# Reading a nanobody interface with ribosomal protein eL20

The target was eL20, a protein of the large ribosomal subunit from Candidatus Nanopusillus sp., or possibly one domain of it.

Target sequence: MDKKVFRIKGVIVKRKLLRPKIKKEGLPTYRRVVITFERELVAVNEKDALEKIYSLYGGIHRVKRFQIKIKEIKEVPIEEVKDLQLKKFLLAIQNGEI

The binder was a 124-residue nanobody, numbered here sequentially rather than by an antibody scheme.

Starting sequence: QVKLEESGGGLVQAGGSLRLSCAASERTTSIAEMAWFRQAPGAEREFVAVILVSSGSTYYADSVKGRFTISRDNAKVTVYLQMNNLKREDTAVYFCAVDEFIGLSDNWDDYDYWGQGTQVTVSS

The predicted pose of the binder on its target:
Amino acid sequence: MDKKVFRIKGVIVKRKLLRPKIKKEGLPTYRRVVITFERELVAVNEKDALEKIYSLYGGIHRVKRFQIKIKEIKEVPIEEVKDLQLKKFLLAIQNGEI
Amino acid sequence: QVKLEESGGGLVQAGGSLRLSCAASERTTSIAEMAWFRQAPGAEREFVAVILVSSGSTYYADSVKGRFTISRDNAKVTVYLQMNNLKREDTAVYFCAVDEFIGLSDNWDDYDYWGQGTQVTVSS
Repeated sequence: MDKKVFRIKGVIVKRKLLRPKIKKEGLPTYRRVVITFERELVAVNEKDALEKIYSLYGGIHRVKRFQIKIKEIKEVPIEEVKDLQLKKFLLAIQNGEI
Repeated sequence: QVKLEESGGGLVQAGGSLRLSCAASERTTSIAEMAWFRQAPGAEREFVAVILVSSGSTYYADSVKGRFTISRDNAKVTVYLQMNNLKREDTAVYFCAVDEFIGLSDNWDDYDYWGQGTQVTVSS
């Protein structure tokens, strides 16, 4: 399987527990915190890229899968990679430098 | 909100072909993936195929690989299912489904918007 670079865009939806009194029938509401993300990573296909995104945010940020909303997955050529460290690494491999 | 209307079902002989269409209308929600499911009498809805809107990438259930092709019309929000070499086991109600987000899920519970279905009957 050939590895490719994917750019994944989406949002992580978090809720902060707040207790504003809205009205007599208004139970406590939560504040929605929407964090946009864009990540570039190496994967063999879109399904592999999805699993890597879920693992990335689930492991470090304690974000559950249903909180991660993926809007776009695109394959990008090395020349169009925005993540400079990733791009340098990939070009070094391509050129036989590491 | 999305309204989905399937068409193209009918009666066909084994070995024949049908092309299903599903048009999305009354859209206030973006659509990131579009899928087909099917349901035989007494069974749960079974995943058939899914297409990503942004890339056009497709994924298929093993039972239909090589025989069915999912595609879409970029100018319209319409998804198609070309069904070739139809078998008696393909007899089912076919549903289209859409999701605002990419999940590439074969689980019908993960799709929020559904059409009413179109019957496909494959005769011997």

The target site comprised a helical face (Glu46, Lys47, Leu50, Tyr54), the adjacent loop residue Asn45, and a strand from Lys69 to Glu75. All structures and binding effects were model predictions, and experiments might show otherwise.

Each candidate carried mutations in the binder and was compared with the reference, the best design up to that point.

## 1. Tyr59Asn + Ile102Val + Leu104Ile

Modeling suggested that, upon Tyr59Asn + Ile102Val + Leu104Ile, the binder lost much of its affinity. In the reference, Tyr59 in CDR2 hydrogen-bonded to target Glu46. In CDR3, Ile102 lay against target Leu50 and Ile70 through Ile73, while Leu104 covered Glu46, Lys47 and Leu50. Shortening or reshaping these side chains may have spoiled the fit, but no reliable pose emerged to show how.

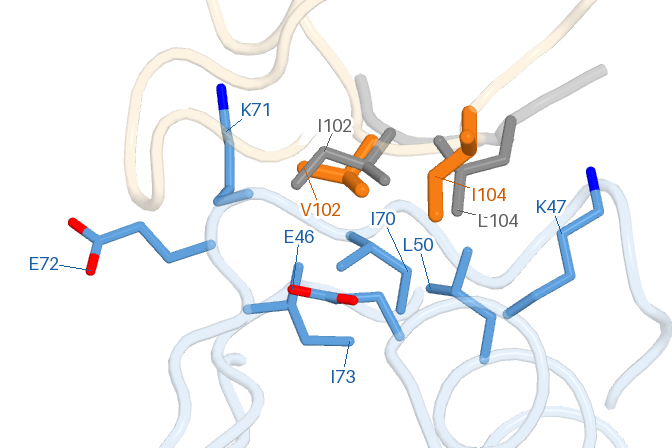
Ile102Val and Leu104Ile, with old side chains gray, new ones orange, and target residues including Glu46, Leu50 and Ile70 blue. Each close-up shows one of several predicted models, with close polar atoms joined by dashes; only those that persist from model to model count as bonds in the text.

## 2. Leu52Tyr + Gly103Phe

Per the run, Leu52Tyr + Gly103Phe appeared to compromise binding severely. Leu52 in CDR2 had rested against target Glu46, and Gly103 in CDR3 had only grazed Leu50. The aromatic rings may have been too bulky, although the candidate's placement was uncertain.

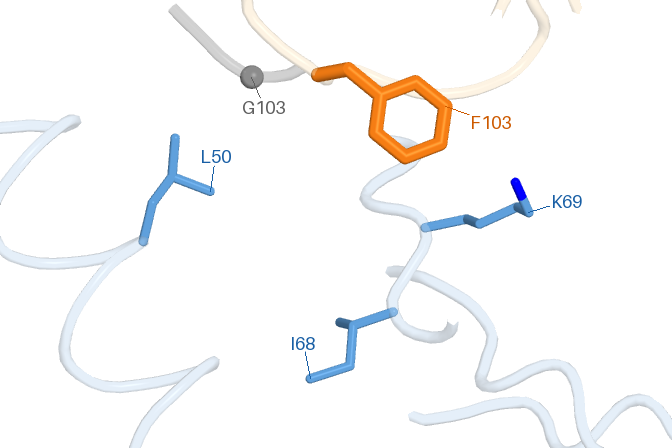
Gly103Phe with target Leu50, Ile68 and Lys69.

## 3. Tyr59Asp + Ile102Val

On this prediction, Tyr59Asp + Ile102Val would make binding far weaker. No dependable complex was found. Aspartate could have put a negative charge near target Glu46 in place of a hydrogen-bond donor, while valine offered less surface to the strand.

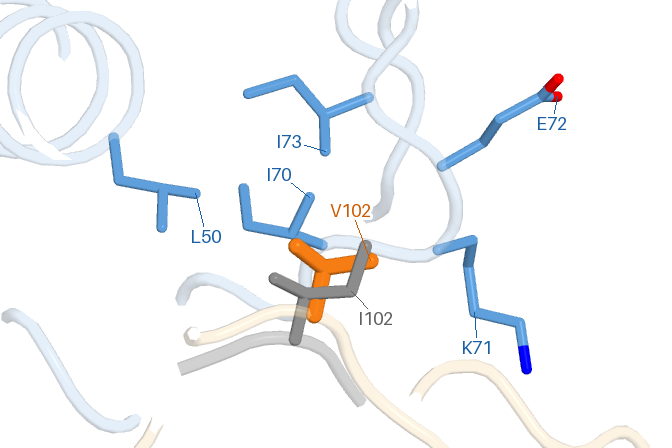
Ile102Val with target Leu50 and Ile70 through Ile73.

## 4. Leu52Tyr + Ile102Trp

With Leu52Tyr + Ile102Trp, predicted binding went down sharply, and the pose was unresolved. Besides its side-chain contacts, Ile102 had formed a backbone-to-backbone hydrogen bond with target Ile70. Such bonds require close approach, which a bulky tryptophan might have obstructed.

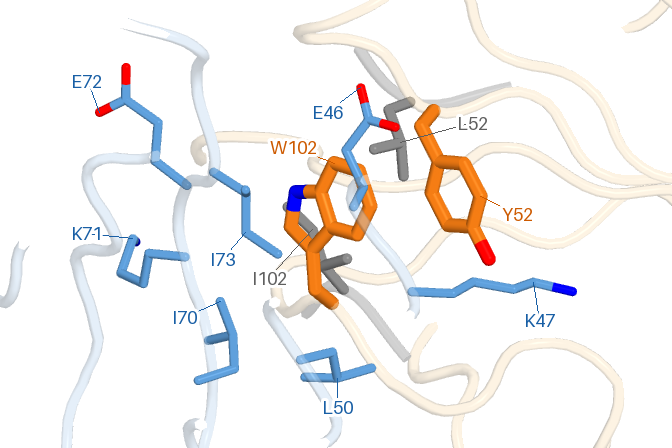
Ile102Trp and Leu52Tyr with target Glu46, Leu50 and Ile70 through Ile73.

## 5. Ser54Asp + Ser57Asn + Phe101Trp

With Ser54Asp + Ser57Asn + Phe101Trp applied, binding was predicted to be greatly reduced. In CDR2, Ser54 had touched target Glu72 and Ser57 had hydrogen-bonded to Glu46, while Phe101 in CDR3 had lain along Lys69, Ile70 and Lys71. Repulsion between Asp54 and target Glu72 was plausible, but no trustworthy pose supported it.

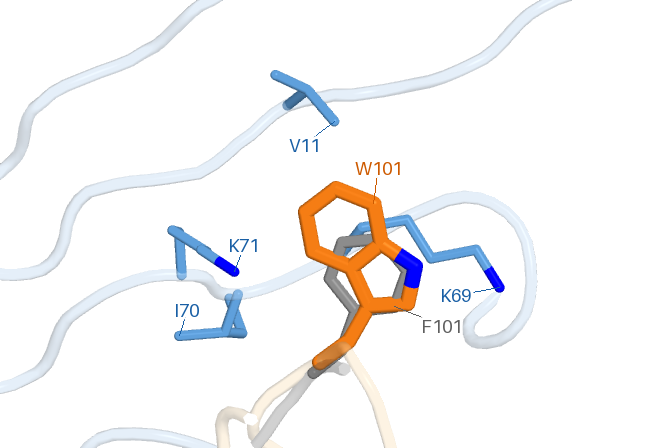
Phe101Trp with target Val11, Lys69, Ile70 and Lys71.

## 6. Leu52Ala + Leu104Ile

Modeling suggested that Leu52Ala + Leu104Ile cost the binder much of its affinity. Both leucines had contacted target Glu46. Alanine removed bulk and isoleucine moved the branch point toward the backbone, so either might have loosened the fit to the helix. The new contacts could not be determined.

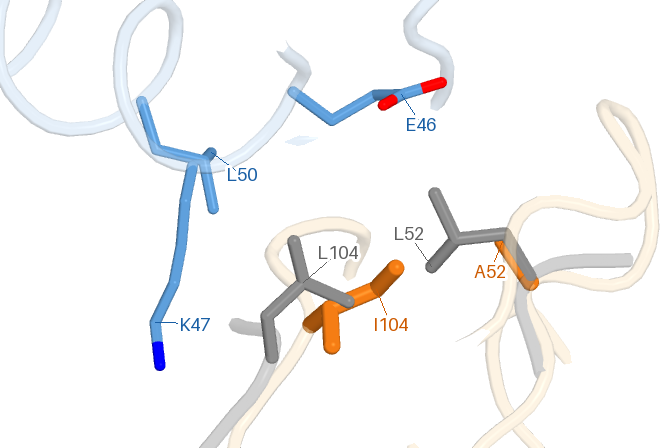
Leu104Ile and Leu52Ala, overlaid on the earlier pose, with target Glu46, Lys47 and Leu50.

## 7. Ser57His + Leu104Glu

Per the run, Ser57His + Leu104Glu appeared to weaken binding drastically, leaving no credible pose. Histidine replaced a small hydrogen-bonding partner of target Glu46 with a ring. Glutamate might have paired with target Lys47, but would also have brought charge beside acidic Glu46 and nonpolar Leu50.

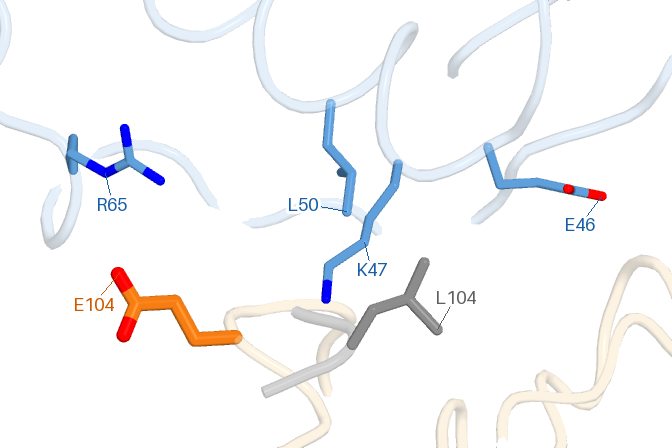
Leu104Glu, overlaid on the earlier pose, with target Glu46, Lys47, Leu50 and Arg65.

## 8. Ser55Gln + Gly103Ser

On this prediction, Ser55Gln + Gly103Ser would make binding stronger. Ser55 in CDR2 had only brushed target Glu46 and Ile73, whereas the longer glutamine lay against Lys74 and hydrogen-bonded to the Glu75 backbone. Ser103 still just grazed target Leu50, and Ile102 lost its contact with that residue. Glutamine's reach was a plausible explanation, though it was not tested alone. This candidate became the reference.

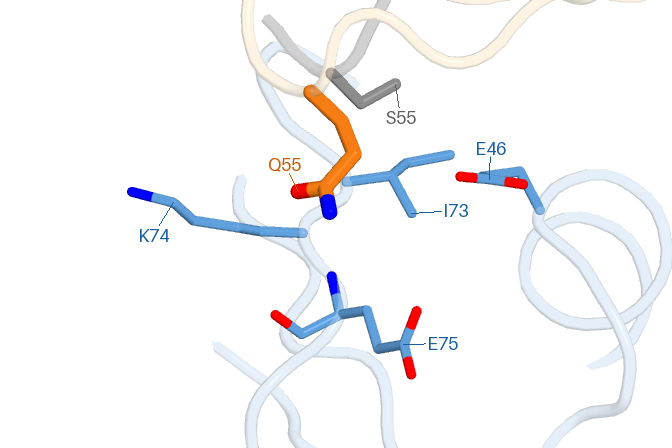
Ser55Gln with target Glu46, Ile73, Lys74 and Glu75.

## 9. Ala32Lys + Asp109Glu

With Ala32Lys + Asp109Glu, predicted binding went up. Position 32 in CDR1 skimmed target Lys71 both before and after, and position 109 in CDR3 had no persistent contact. Gln55 even lost its hydrogen bond to target Glu75, so the contacts did not explain the gain. Both mutations entered the reference.

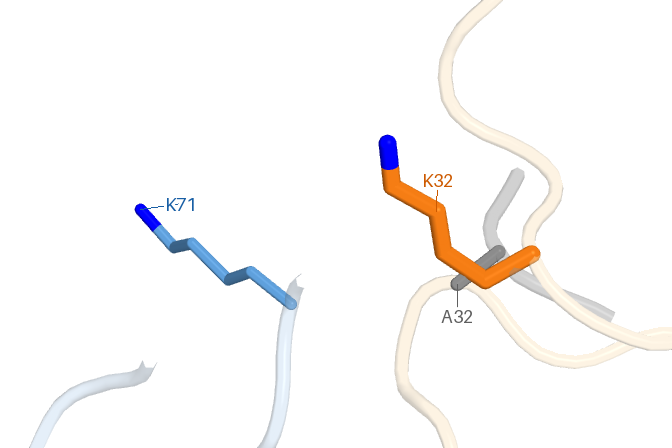
Ala32Lys with target Lys71.

## 10. Leu52Val + Tyr59Met + Ile102Asn

With Leu52Val + Tyr59Met + Ile102Asn applied, modeled binding was heavily reduced, and the binder could not be placed reliably. Tyr59 now lay against target Glu46 and Lys47 and hydrogen-bonded to both the side chain and backbone of Glu46, a role methionine could not fill. Valine shortened another Glu46 contact, and polar asparagine probably suited target Ile70 and Ile73 poorly.

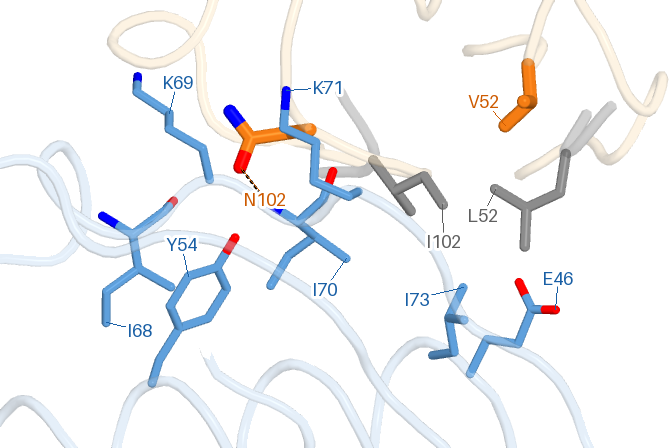
Ile102Asn and Leu52Val with target residues including Glu46, Tyr54, Ile70 and Ile73.

## 11. Tyr59Trp + Leu104Ala

Modeling suggested that, upon Tyr59Trp + Leu104Ala, affinity fell steeply. Tryptophan kept contact with target Glu46 and Lys47 but lost tyrosine's hydrogen bonds. Alanine only grazed Lys47 and Leu50, which leucine had covered. A new hydrogen bond from Gln55 to the target Ile73 backbone apparently did not compensate.

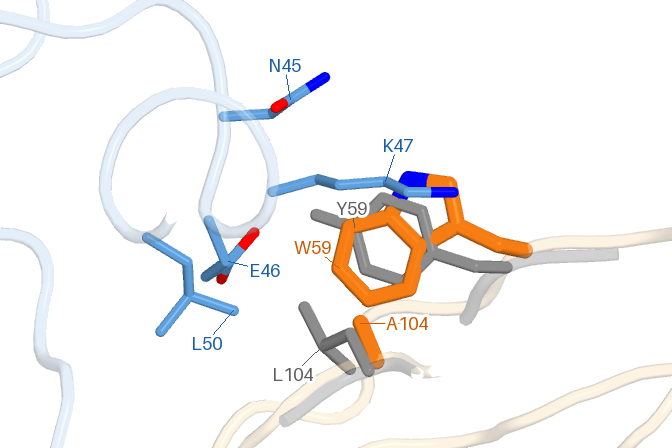
Tyr59Trp and Leu104Ala with target Asn45, Glu46, Lys47 and Leu50.

## 12. Ser57Ala + Ile102Leu

Per the run, Ser57Ala + Ile102Leu appeared to compromise binding badly, with no convincing pose. Alanine lacked the hydroxyl that had bonded to target Glu46. Leucine kept isoleucine's size but not its beta-branching, which tends to favor extended backbones and might have helped pairing with target Ile70.

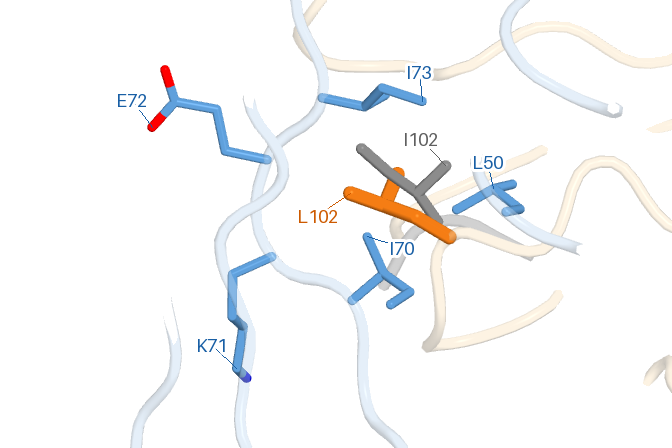
Ile102Leu with target Leu50 and Ile70 through Ile73.

## 13. Ile102Leu + Leu104Tyr

On this prediction, Ile102Leu + Leu104Tyr would make binding much weaker. The mutations reshaped CDR3's contacts with both the target strand and the helix. Both side chains remained largely hydrophobic, hinting that shape also mattered, though the pose was too uncertain to tell.

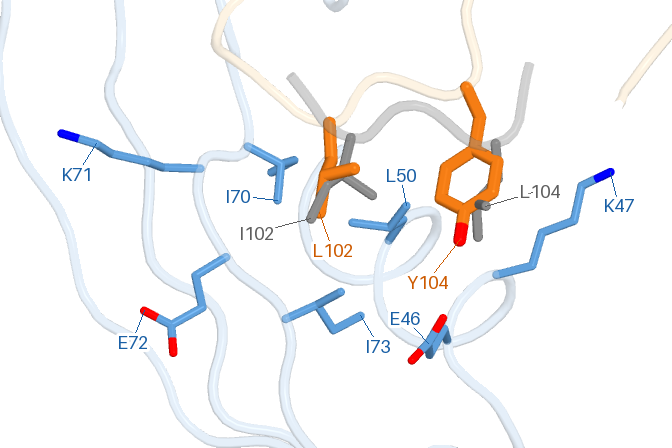
Ile102Leu and Leu104Tyr with target Glu46, Lys47, Leu50 and Ile70 through Ile73.

## 14. Ile102Gln + Leu104Ile

With Ile102Gln + Leu104Ile, computed binding dropped a long way, and no clear arrangement emerged. Glutamine put a polar amide where isoleucine had met target Ile70 and Ile73. Leu104Ile had also featured in earlier large losses, but never alone.

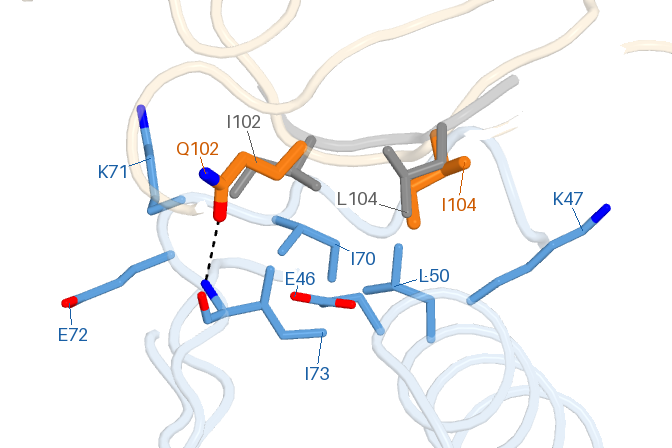
Ile102Gln and Leu104Ile with target Glu46, Lys47, Leu50 and Ile70 through Ile73.

## 15. Leu52Ile + Ser103Asn

With Leu52Ile + Ser103Asn applied, binding was predicted to be reduced. Ile52 kept the contact with target Glu46 and added one with Ile73, while Asn103, like serine, only brushed Leu50 and Tyr54. These contacts did not account for the decline.

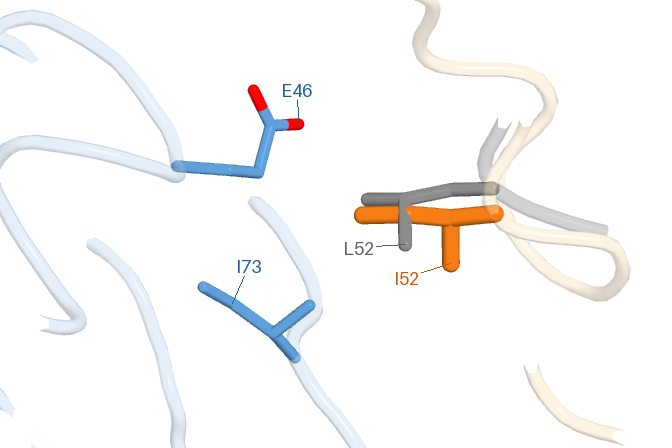
Leu52Ile with target Glu46 and Ile73.

## 16. Thr58Gly + Asp99Ala + Trp108Pro

Modeling suggested that, upon Thr58Gly + Asp99Ala + Trp108Pro, the binder gained affinity. Neither position 58 in CDR2 nor positions 99 and 108 in CDR3 touched the target consistently, before or after. Any effect was presumably indirect, perhaps through loop shape, since glycine frees a backbone and proline restrains it. All three joined the reference.

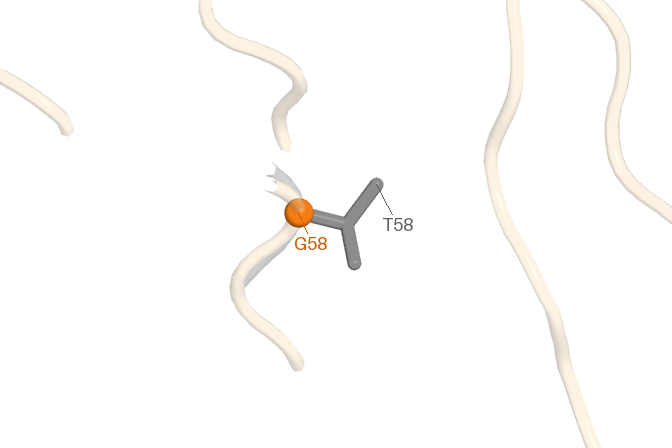
Thr58Gly, with no target residue near enough to be drawn.

## 17. Gln55Glu + Tyr59Gly

Per the run, Gln55Glu + Tyr59Gly appeared to undermine binding severely, and the pose became unreliable. In this reference, Gln55 again hydrogen-bonded to the target Glu75 backbone, and Tyr59 spanned Asn45, Glu46 and Lys47. Glutamate lacked glutamine's hydrogen-bond donor, while glycine removed tyrosine's ring and hydroxyl altogether.

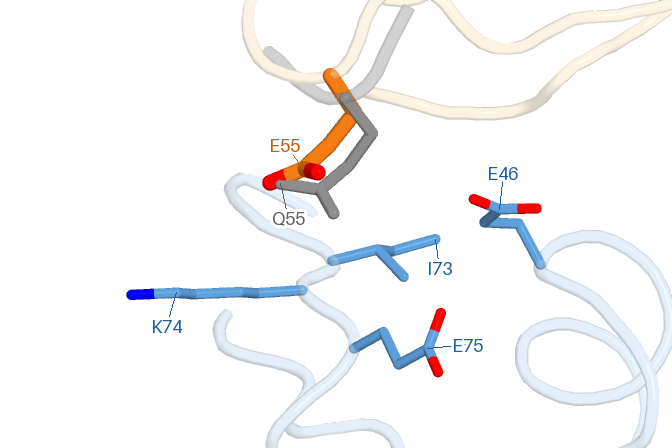
Gln55Glu with target Glu46, Ile73, Lys74 and Glu75.

## 18. Ser57Gln + Tyr59Phe + Ile102Arg

On this prediction, Ser57Gln + Tyr59Phe + Ile102Arg would make binding far weaker. No well-defined complex resulted. Both binder hydroxyls serving target Glu46 were gone, and a long, charged arginine may have fitted poorly beside target Ile70 and Ile73.

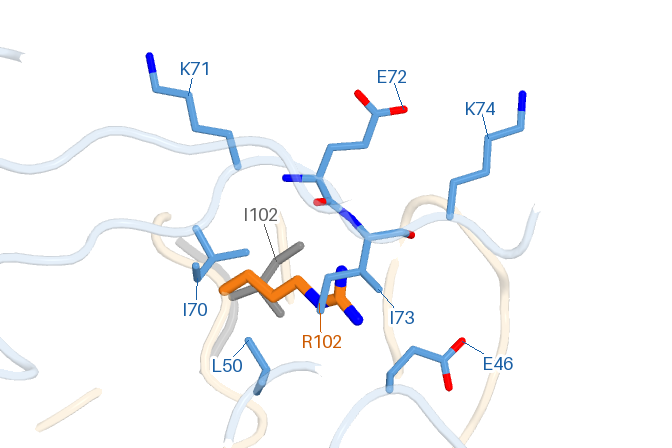
Ile102Arg, overlaid on the earlier pose, with target Glu46, Leu50 and Ile70 through Lys74.

## The resulting design

Candidate 16 was the best overall, carrying Ala32Lys + Ser55Gln + Thr58Gly + Asp99Ala + Gly103Ser + Trp108Pro + Asp109Glu. Its predicted binding was far better than that of the start, although confidence in its interface was only moderate.

Final sequence: QVKLEESGGGLVQAGGSLRLSCAASERTTSIKEMAWFRQAPGAEREFVAVILVSQGSGYYADSVKGRFTISRDNAKVTVYLQMNNLKREDTAVYFCAVAEFISLSDNPEDYDYWGQGTQVTVSS

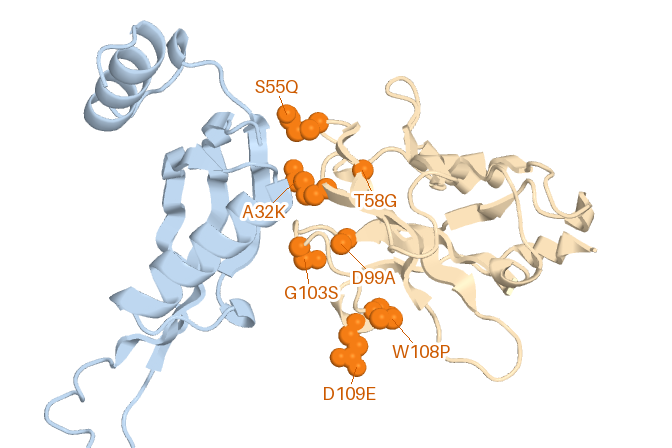
The final complex, with the target pale blue, the binder pale orange, and side chains differing from the start as orange spheres.

## What the predictions favored

At the target helix, the predictions favored hydroxyls at binder Ser57 and Tyr59 to hydrogen-bond with Glu46, flanked by Leu52 against Glu46 and Leu104 across Glu46, Lys47 and Leu50. Along the target strand, they favored aromatic Phe101 against Lys69 and Lys71, branched hydrophobic Ile102 pairing its backbone with Ile70, and a long, neutral Gln55 reaching Lys74 and the Glu75 backbone.

Every candidate that altered binder position 52, 57, 59, 102 or 104 fared worse, even with conservative substitutions. Because mutations always came in groups, no single one could be credited or blamed. Taken together, the predictions argued against removing those hydroxyls, resizing or rebranching the hydrophobic contacts, or placing acidic groups near target Glu46 and Glu72. They favored keeping that core intact and varying positions with little or no initial target contact.